Target, a bacterial four-helix bundle protein: MFKFTQLRAWQNARKFAVEVYRLTSEFPSDERYGLTAQIRRSSVSVSANIAEGFSRQGAKEKAQFYSIALGSLTETLSHAYIANDLGFLPSDRLQLLEEKVTDIHKMTNGLIKSAKGRTS

Starting minibinder: PPDEDAGLSMDEKLAKMEVIVRKGVAEFFAKAAKLPKGLSKEELQARRDAIAQRLHEEYVAAYEARGPSETDAEIFSDPLIVALQEALEALQ

Structure prediction before any mutation:
Amino acid sequence: MFKFTQLRAWQNARKFAVEVYRLTSEFPSDERYGLTAQIRRSSVSVSANIAEGFSRQGAKEKAQFYSIALGSLTETLSHAYIANDLGFLPSDRLQLLEEKVTDIHKMTNGLIKSAKGRTS
Amino acid sequence: PPDEDAGLSMDEKLAKMEVIVRKGVAEFFAKAAKLPKGLSKEELQARRDAIAQRLHEEYVAAYEARGPSETDAEIFSDPLIVALQEALEALQ
Repeated sequence: MFKFTQLRAWQNARKFAVEVYRLTSEFPSDERYGLTAQIRRSSVSVSANIAEGFSRQGAKEKAQFYSIALGSLTETLSHAYIANDLGFLPSDRLQLLEEKVTDIHKMTNGLIKSAKGRTS
Repeated sequence: PPDEDAGLSMDEKLAKMEVIVRKGVAEFFAKAAKLPKGLSKEELQARRDAIAQRLHEEYVAAYEARGPSETDAEIFSDPLIVALQEALEALQ
């Protein structure tokens, strides 16, 4: 039987969340319960929702969780743009996050498309 | 080496992914059907699992061997895992 840890989307989302924690460790301490907490929560939700989608049995339910993961991915990137505007996150670091977001988005869309295709 | 997929839209890449996944699942069922009769339920499931795991590995390796610009493995690998898992569950 396969495990969710074998999914490339999950593996990349895991690494993405760790990178978000590393980058936000340099944010001002005043943001601990503000932007830092928000971006970290949304980043962890990406991998969590991919794993949840894998464990669900129905194709519709799988697609729903994978879509929630994409929403969390977009939210994380939105927070990163705000962090960049405020000077907390350098532009070269934002660019690296954008690249990881693009990769995870592509893989997760493959999962959504495949789940929806199997219901027909 | 030229990337045949360089000009494809995301929709075209997803359609190609679905073809690869269907082929992998069909090959799984073909191989599973050739397993010896008289195996215990546990041995039969273990052999089916081994077939599915190896098929996934072979498909990914074949596409990654084509070169670093080949993006199809990044798209089809996870859908193939999910489809093979569903095929395994259907045979239980």

The site includes the target's N-terminal Met1 and Phe2, the nearby stretch from Gln6 to Ala9, Phe54, and a helical face from Lys106 to Arg118. The starting binder meets it mainly through helices 2 and 3. All structures and outcomes here are computed, not measured. Each step makes replacements in the incumbent, the best binder so far.

Q: Is Q53H predicted to bind more strongly or more weakly than the incumbent?

A: Neither, so the incumbent stays. In helix 2, Gln53 hydrogen-bonds to the target's Gln6 and Met1 backbone and touches its Phe2. Histidine gives up both bonds but lies against Met1 and Phe2, which may compensate.

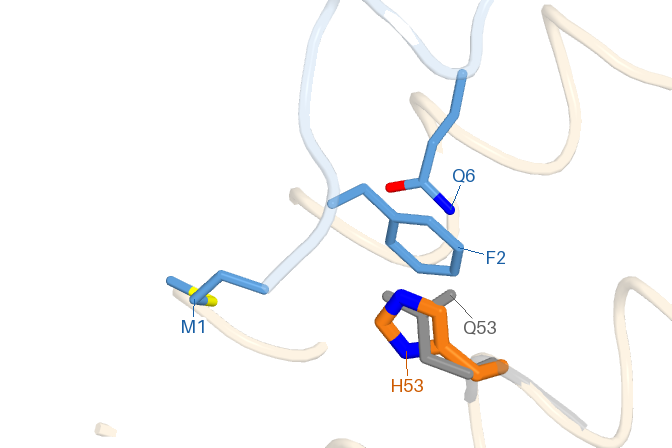
Q53H beside Met1, Phe2 and Gln6, with the old side chain gray, the new one orange and target residues blue. In every panel, a dashed line is a polar contact in that particular model; the text follows the consensus of the predictions, so the two can differ.

Q: Does E18L/A52G/I75V/I81V gain or lose predicted affinity?

A: It loses heavily and is discarded. No reliable binding pose emerges. Three replacements shorten side chains that meet the target: Ala52 at Phe2, Ile75 at Lys106, and Ile81 among Phe2, Gln6, Leu7 and Phe54. Lost packing is plausible, but no single cause is isolated.

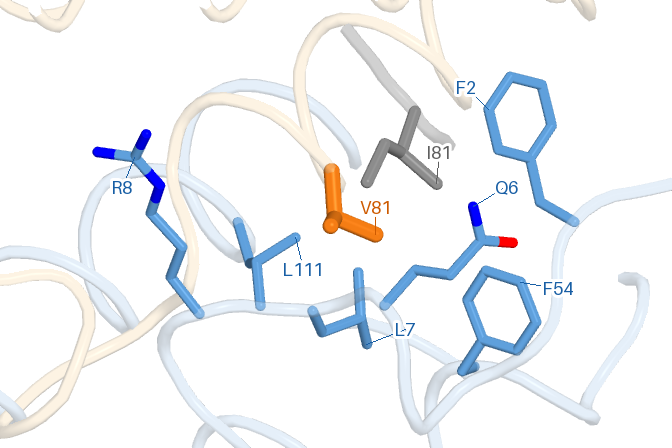
I81V overlaid on the earlier pose, near target Phe2, Leu7 and Phe54.

Q: Would one expect T71V to bind less well?

A: No, comparable binding is expected, and the incumbent stays. Thr71 in helix 3 only grazes the target's Lys106, and the similarly sized valine makes no lasting contact.

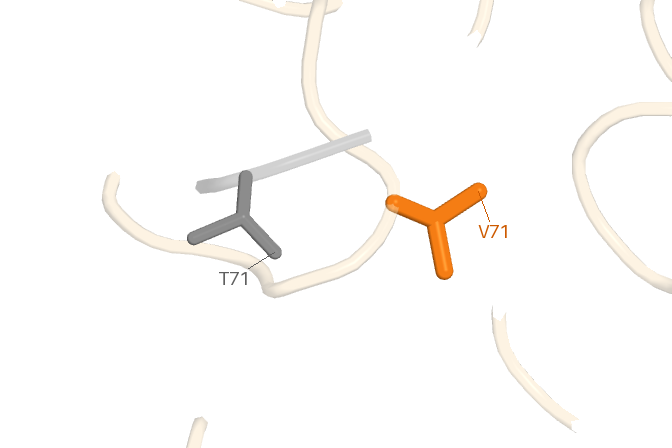
T71V with the old binder overlaid on the new pose and no target residue close enough to draw.

Q: What is the predicted consequence of H56Y/V60A/T71N/E86L?

A: Reduced binding, so it is dropped. Tyr56 touches the target's Phe2 as histidine did, while Ala60 and Asn71 make no steady contact. Leu86 trades glutamate's salt bridge with target Arg118 for packing on Gly58, Ala59, Lys62 and Ala115. The binder shifts and loses hydrogen bonds to target Met1 and Gln6, which the new packing apparently cannot offset.

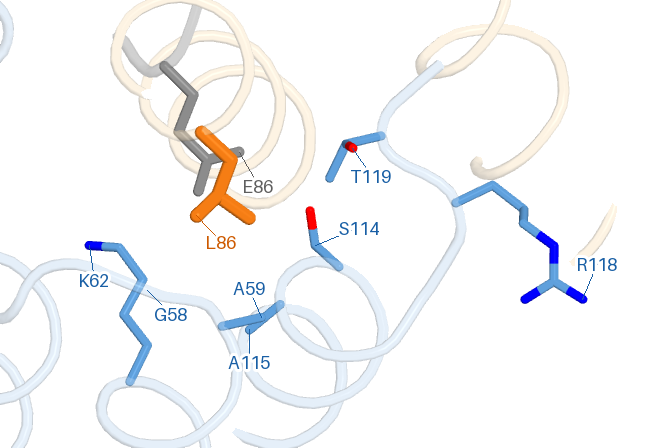
E86L near target Gly58, Ala59, Lys62, Ala115 and Arg118.

Q: Is E89R modelled as a stronger or a weaker binder?

A: A much weaker one, with no dependable pose, and it is dropped. Glu89 in helix 3 rests against the target's Met1. That contact hardly explains so large an effect, though a positive charge may be unwelcome near the target's Lys62.

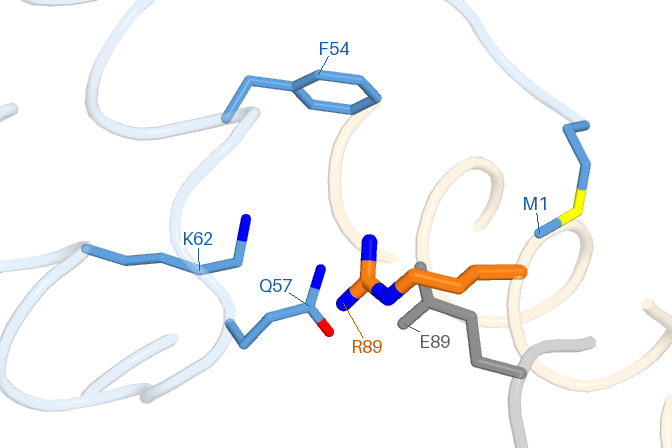
E89R overlaid on the earlier pose, near target Met1, Phe54, Gln57 and Lys62.

Q: Does P79L gain or lose predicted affinity?

A: It gains, and becomes the incumbent. Pro79 touches the target's Gly110, Leu111 and Ser114, and leucine keeps the first two. It probably suits this nonpolar patch, and restores a backbone NH to helix 3. Elsewhere, binder Asp11 pairs with target Lys113, Thr71 hydrogen-bonds to target Asp103, and Glu74 settles against target Arg8. Some contacts go, including binder Glu64's salt bridge to Arg8.

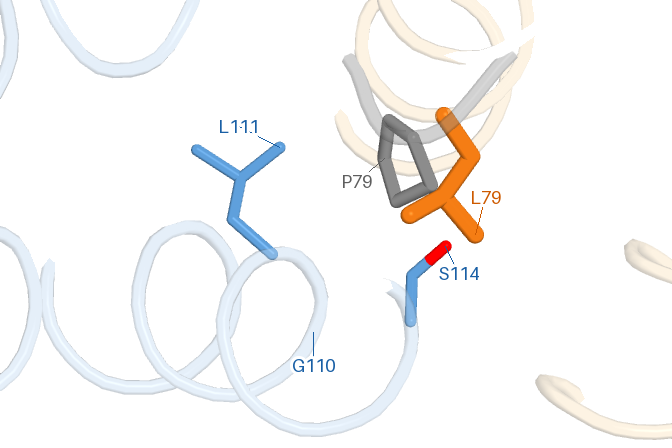
P79L beside target Gly110, Leu111 and Ser114.

Q: Would one expect E70R to bind less well?

A: No, similar binding is expected, and the incumbent stays. Glu70 in helix 3 has no regular partner. Arginine lands near the target's Lys15, a like charge, at no evident cost.

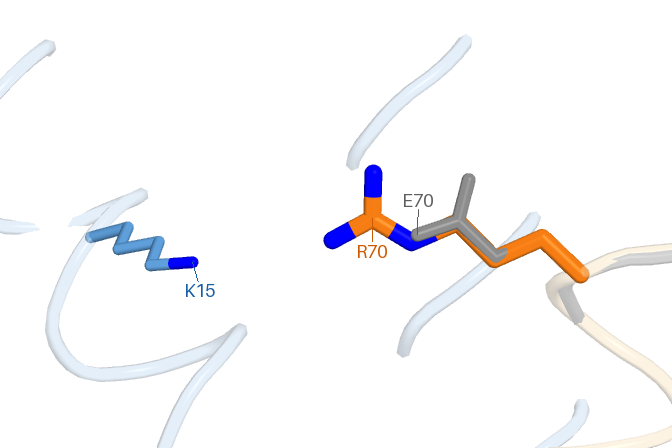
E70R near target Lys15.

Q: How is D49E/D78T/L79F/I81T predicted to affect binding?

A: Binding falls sharply, with no reliable pose, and the variant is discarded. Asp49 hydrogen-bonds to the target's Met1 backbone, and Asp78 to its Arg8 and Ala9 backbone; both bonds may depend on aspartate's reach. Phe79 adds bulk by target Leu111, and Thr81 brings a hydroxyl into a largely nonpolar pocket. Any of these could contribute.

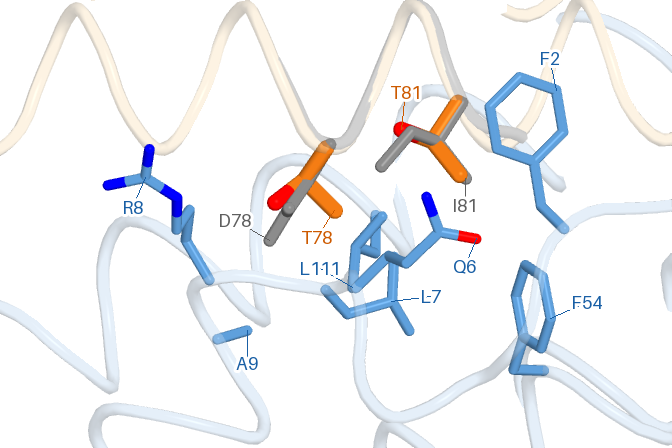
D78T and I81T overlaid on the earlier pose, near target Phe2, Leu7, Arg8, Ala9 and Phe54.

Q: Is E74Y/D78Q/Q85L/L88Y predicted to be stronger or weaker?

A: Far weaker, without a credible pose, so it is dropped. Glu74 forms a salt bridge with the target's Arg8 and a hydrogen bond with its Asn12. Tyr74 and Gln78 remove both negative charges there. Leu85 cannot make glutamine's hydrogen bond to the target's Phe2 backbone, and Tyr88 enlarges a side chain lying against target Met1 and Phe2. Their separate costs are unknown.

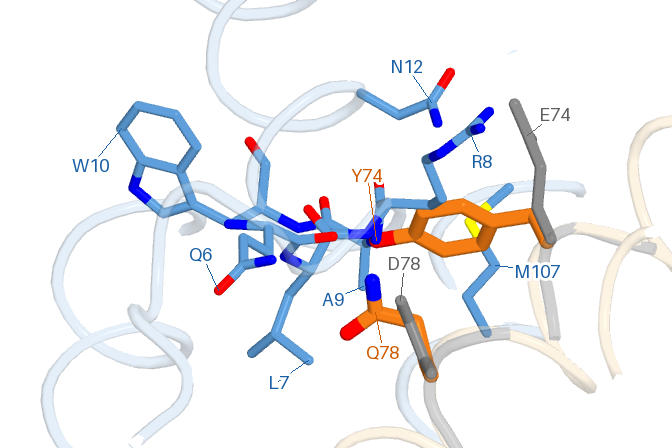
D78Q and E74Y overlaid on the earlier pose, near target Arg8, Ala9, Asn12 and Met107.

Q: Does D11A/L14F/D78S/E89Y gain or lose predicted affinity?

A: It loses a great deal and is discarded. Ser78 keeps the hydrogen bond to the target's Arg8 backbone, but loses the one to Ala9 and the packing on Leu7 and Arg8. Ala11 gives up the salt bridge to target Lys113, and Glu74 loses its bridge to Arg8. Phe14 touches target Gly110, while Tyr89 keeps glutamate's neighbours. The lost polar links are the likelier cause.

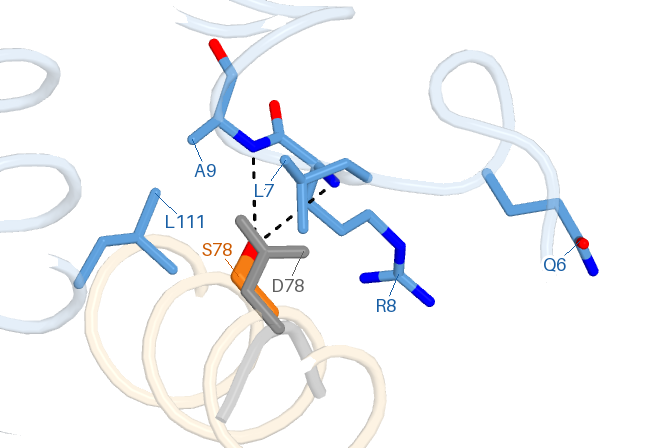
D78S beside target Leu7, Arg8 and Ala9.

Q: Would one expect E18D to bind less well?

A: No, about equal binding is expected, and the incumbent stays. Glu18 in helix 1 only brushes the target's Ser114 and Arg118. Aspartate keeps the charge and touches target Thr119, suggesting a tolerant edge position.

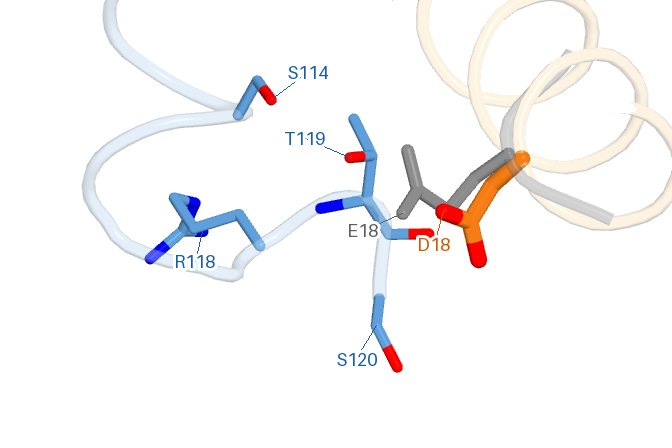
E18D near target Ser114, Arg118 and Thr119.

Q: What is the predicted consequence of K23E/A26R/R48F/Q53R?

A: Essentially unaltered binding, so none is kept. Binder positions 23, 26 and 48 have no steady target contact before or after. Arg53 loses the hydrogen bond to the target's Gln6 and only skims its Phe2, so that bond seems dispensable.

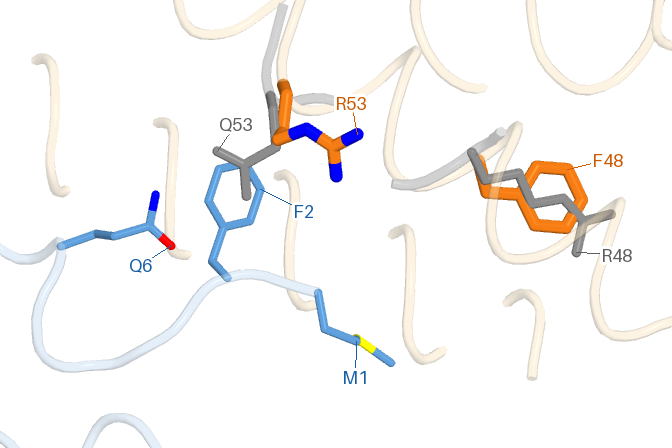
Q53R and R48F, with target Met1, Phe2 and Gln6.

Q: With Leu79 in place, is Q53H predicted to be stronger or weaker?

A: Neither, and the incumbent stays. Histidine keeps glutamine's contact with the target's Phe2 but not its bond to Gln6, again suggesting that this bond adds little.

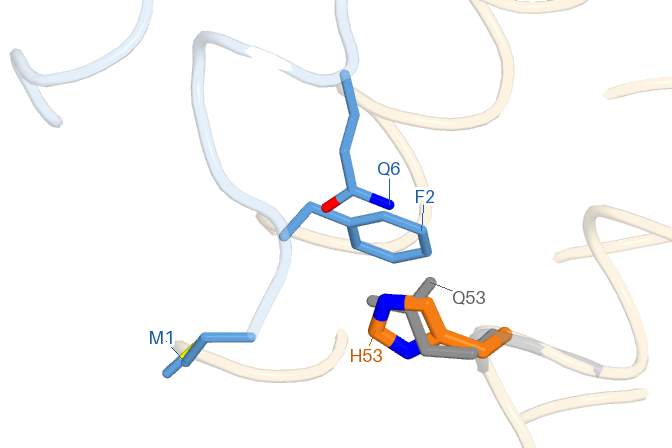
Q53H beside target Met1, Phe2 and Gln6.

Q: With Leu79 in place, does T71V gain or lose predicted affinity?

A: Affinity is roughly conserved, and the incumbent stays. Valine cannot make threonine's hydrogen bond to the target's Asp103, but packs against both Asp103 and Lys106, apparently an even trade.

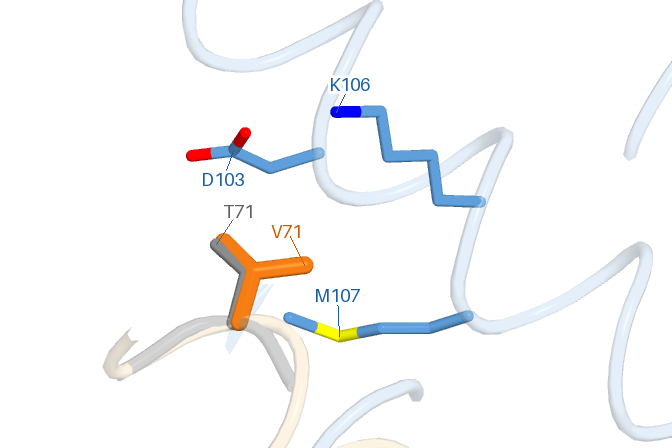
T71V beside target Asp103, Lys106 and Met107.

Q: Would one expect Q45K to bind less well?

A: No, comparable binding is expected, and it is not adopted. Either residue at this helix 2 position scarcely reaches the target's Met1. Met1 gains contacts with binder Asp49 and Gln53 and loses those with Leu88, Glu89 and Gln92, to little net effect.

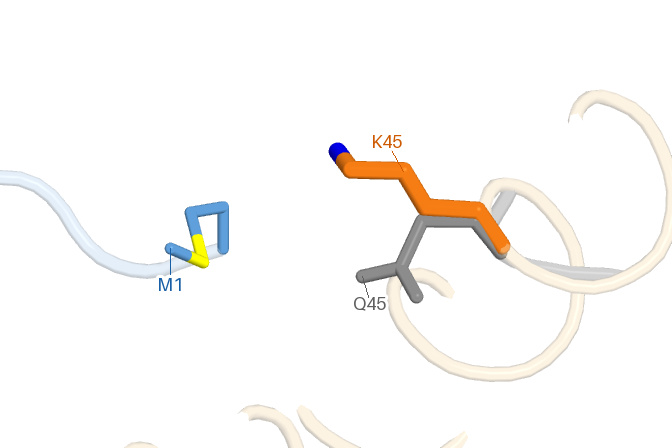
Q45K near target Met1.

Q: How is A52W/E74M/I75M/L79V predicted to affect binding?

A: Binding is reduced, and the variant is dropped. Met74 still lies against the target's Arg8 and Met107, but forfeits the salt bridge and the Asn12 hydrogen bond. Val79 leaves target Gly110 and Leu111 for Ser114, and Met75 moves from target Lys106 toward Gly110. Trp52 touches target Phe2 while binder Gln53 and His56 lose it, perhaps through crowding. The loss may have several sources.

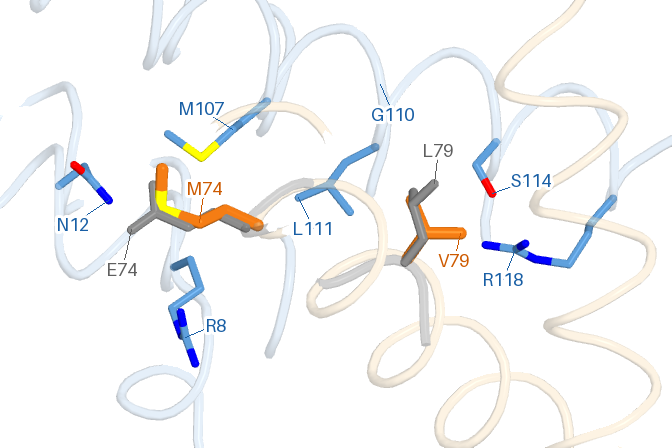
E74M and L79V near target Arg8, Asn12, Met107, Leu111 and Ser114.

Q: Is M10Q/E70R/T71V/A83G modelled as stronger or weaker?

A: Stronger, and it becomes the incumbent. Arg70 now forms a salt bridge with the target's Asp103, while Val71 trades threonine's hydrogen bond for packing across target Asp103, Lys106 and Met107. Binder Glu18 gains a hydrogen bond to target Ser114. E70R and T71V each changed little alone, so they may cooperate. Gln10 and Gly83 only graze target Lys106 and Arg118 respectively, but their contribution cannot be excluded.

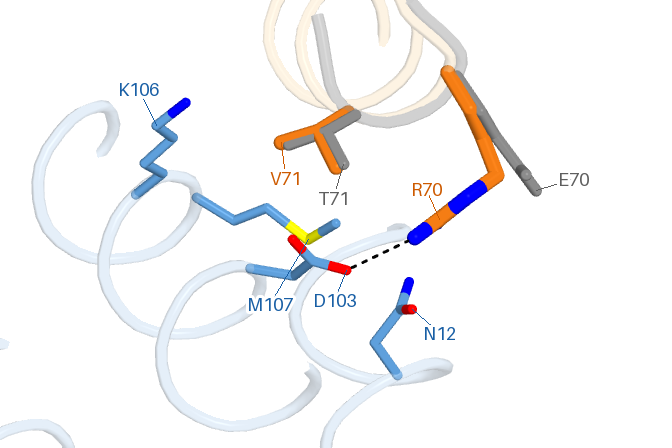
T71V and E70R beside target Asp103, Lys106 and Met107.

The best design overall carries M10Q/E70R/T71V/P79L/A83G. It has a confidently modelled interface and is predicted to bind far better than the start.

Final sequence: PPDEDAGLSQDEKLAKMEVIVRKGVAEFFAKAAKLPKGLSKEELQARRDAIAQRLHEEYVAAYEARGPSRVDAEIFSDLLIVGLQEALEALQ

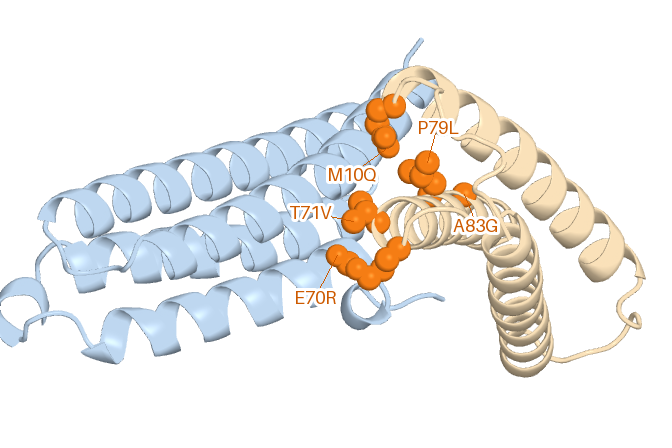
The final complex, with the target pale blue, the binder pale orange and side chains that differ from the start as orange spheres.

For this target, the predictions favor a binder whose helix 3 carries most of the interface. Leu79 against the target's Leu111 is the one improvement traced to a single replacement. Binder Ile81, Val82, Leu84 and Leu88 supply nonpolar packing around target Met1, Phe2, Leu7 and Phe54, helped by Ala52 and His56 in helix 2. Binder Ile75 covers target Lys106 and Met107.

Around that packing, the predictions favor acidic side chains: Asp78 at the target's Arg8 and Ala9 backbone, Glu74 at its Arg8 and Asn12, Asp11 at its Lys113 and Glu86 at its Arg118. Binder Asp49 and Gln85 hydrogen-bond to the target's N-terminal backbone. Arg70 with Val71 appears to suit the patch around target Asp103, while binder positions 18, 45 and 53 tolerate the changes tried.

The clearest thing to avoid is arginine at binder position 89. Replacing Glu74 or Asp78, shrinking Ile81, or putting phenylalanine or valine at position 79 also accompanies weaker predicted binding, though always alongside other replacements.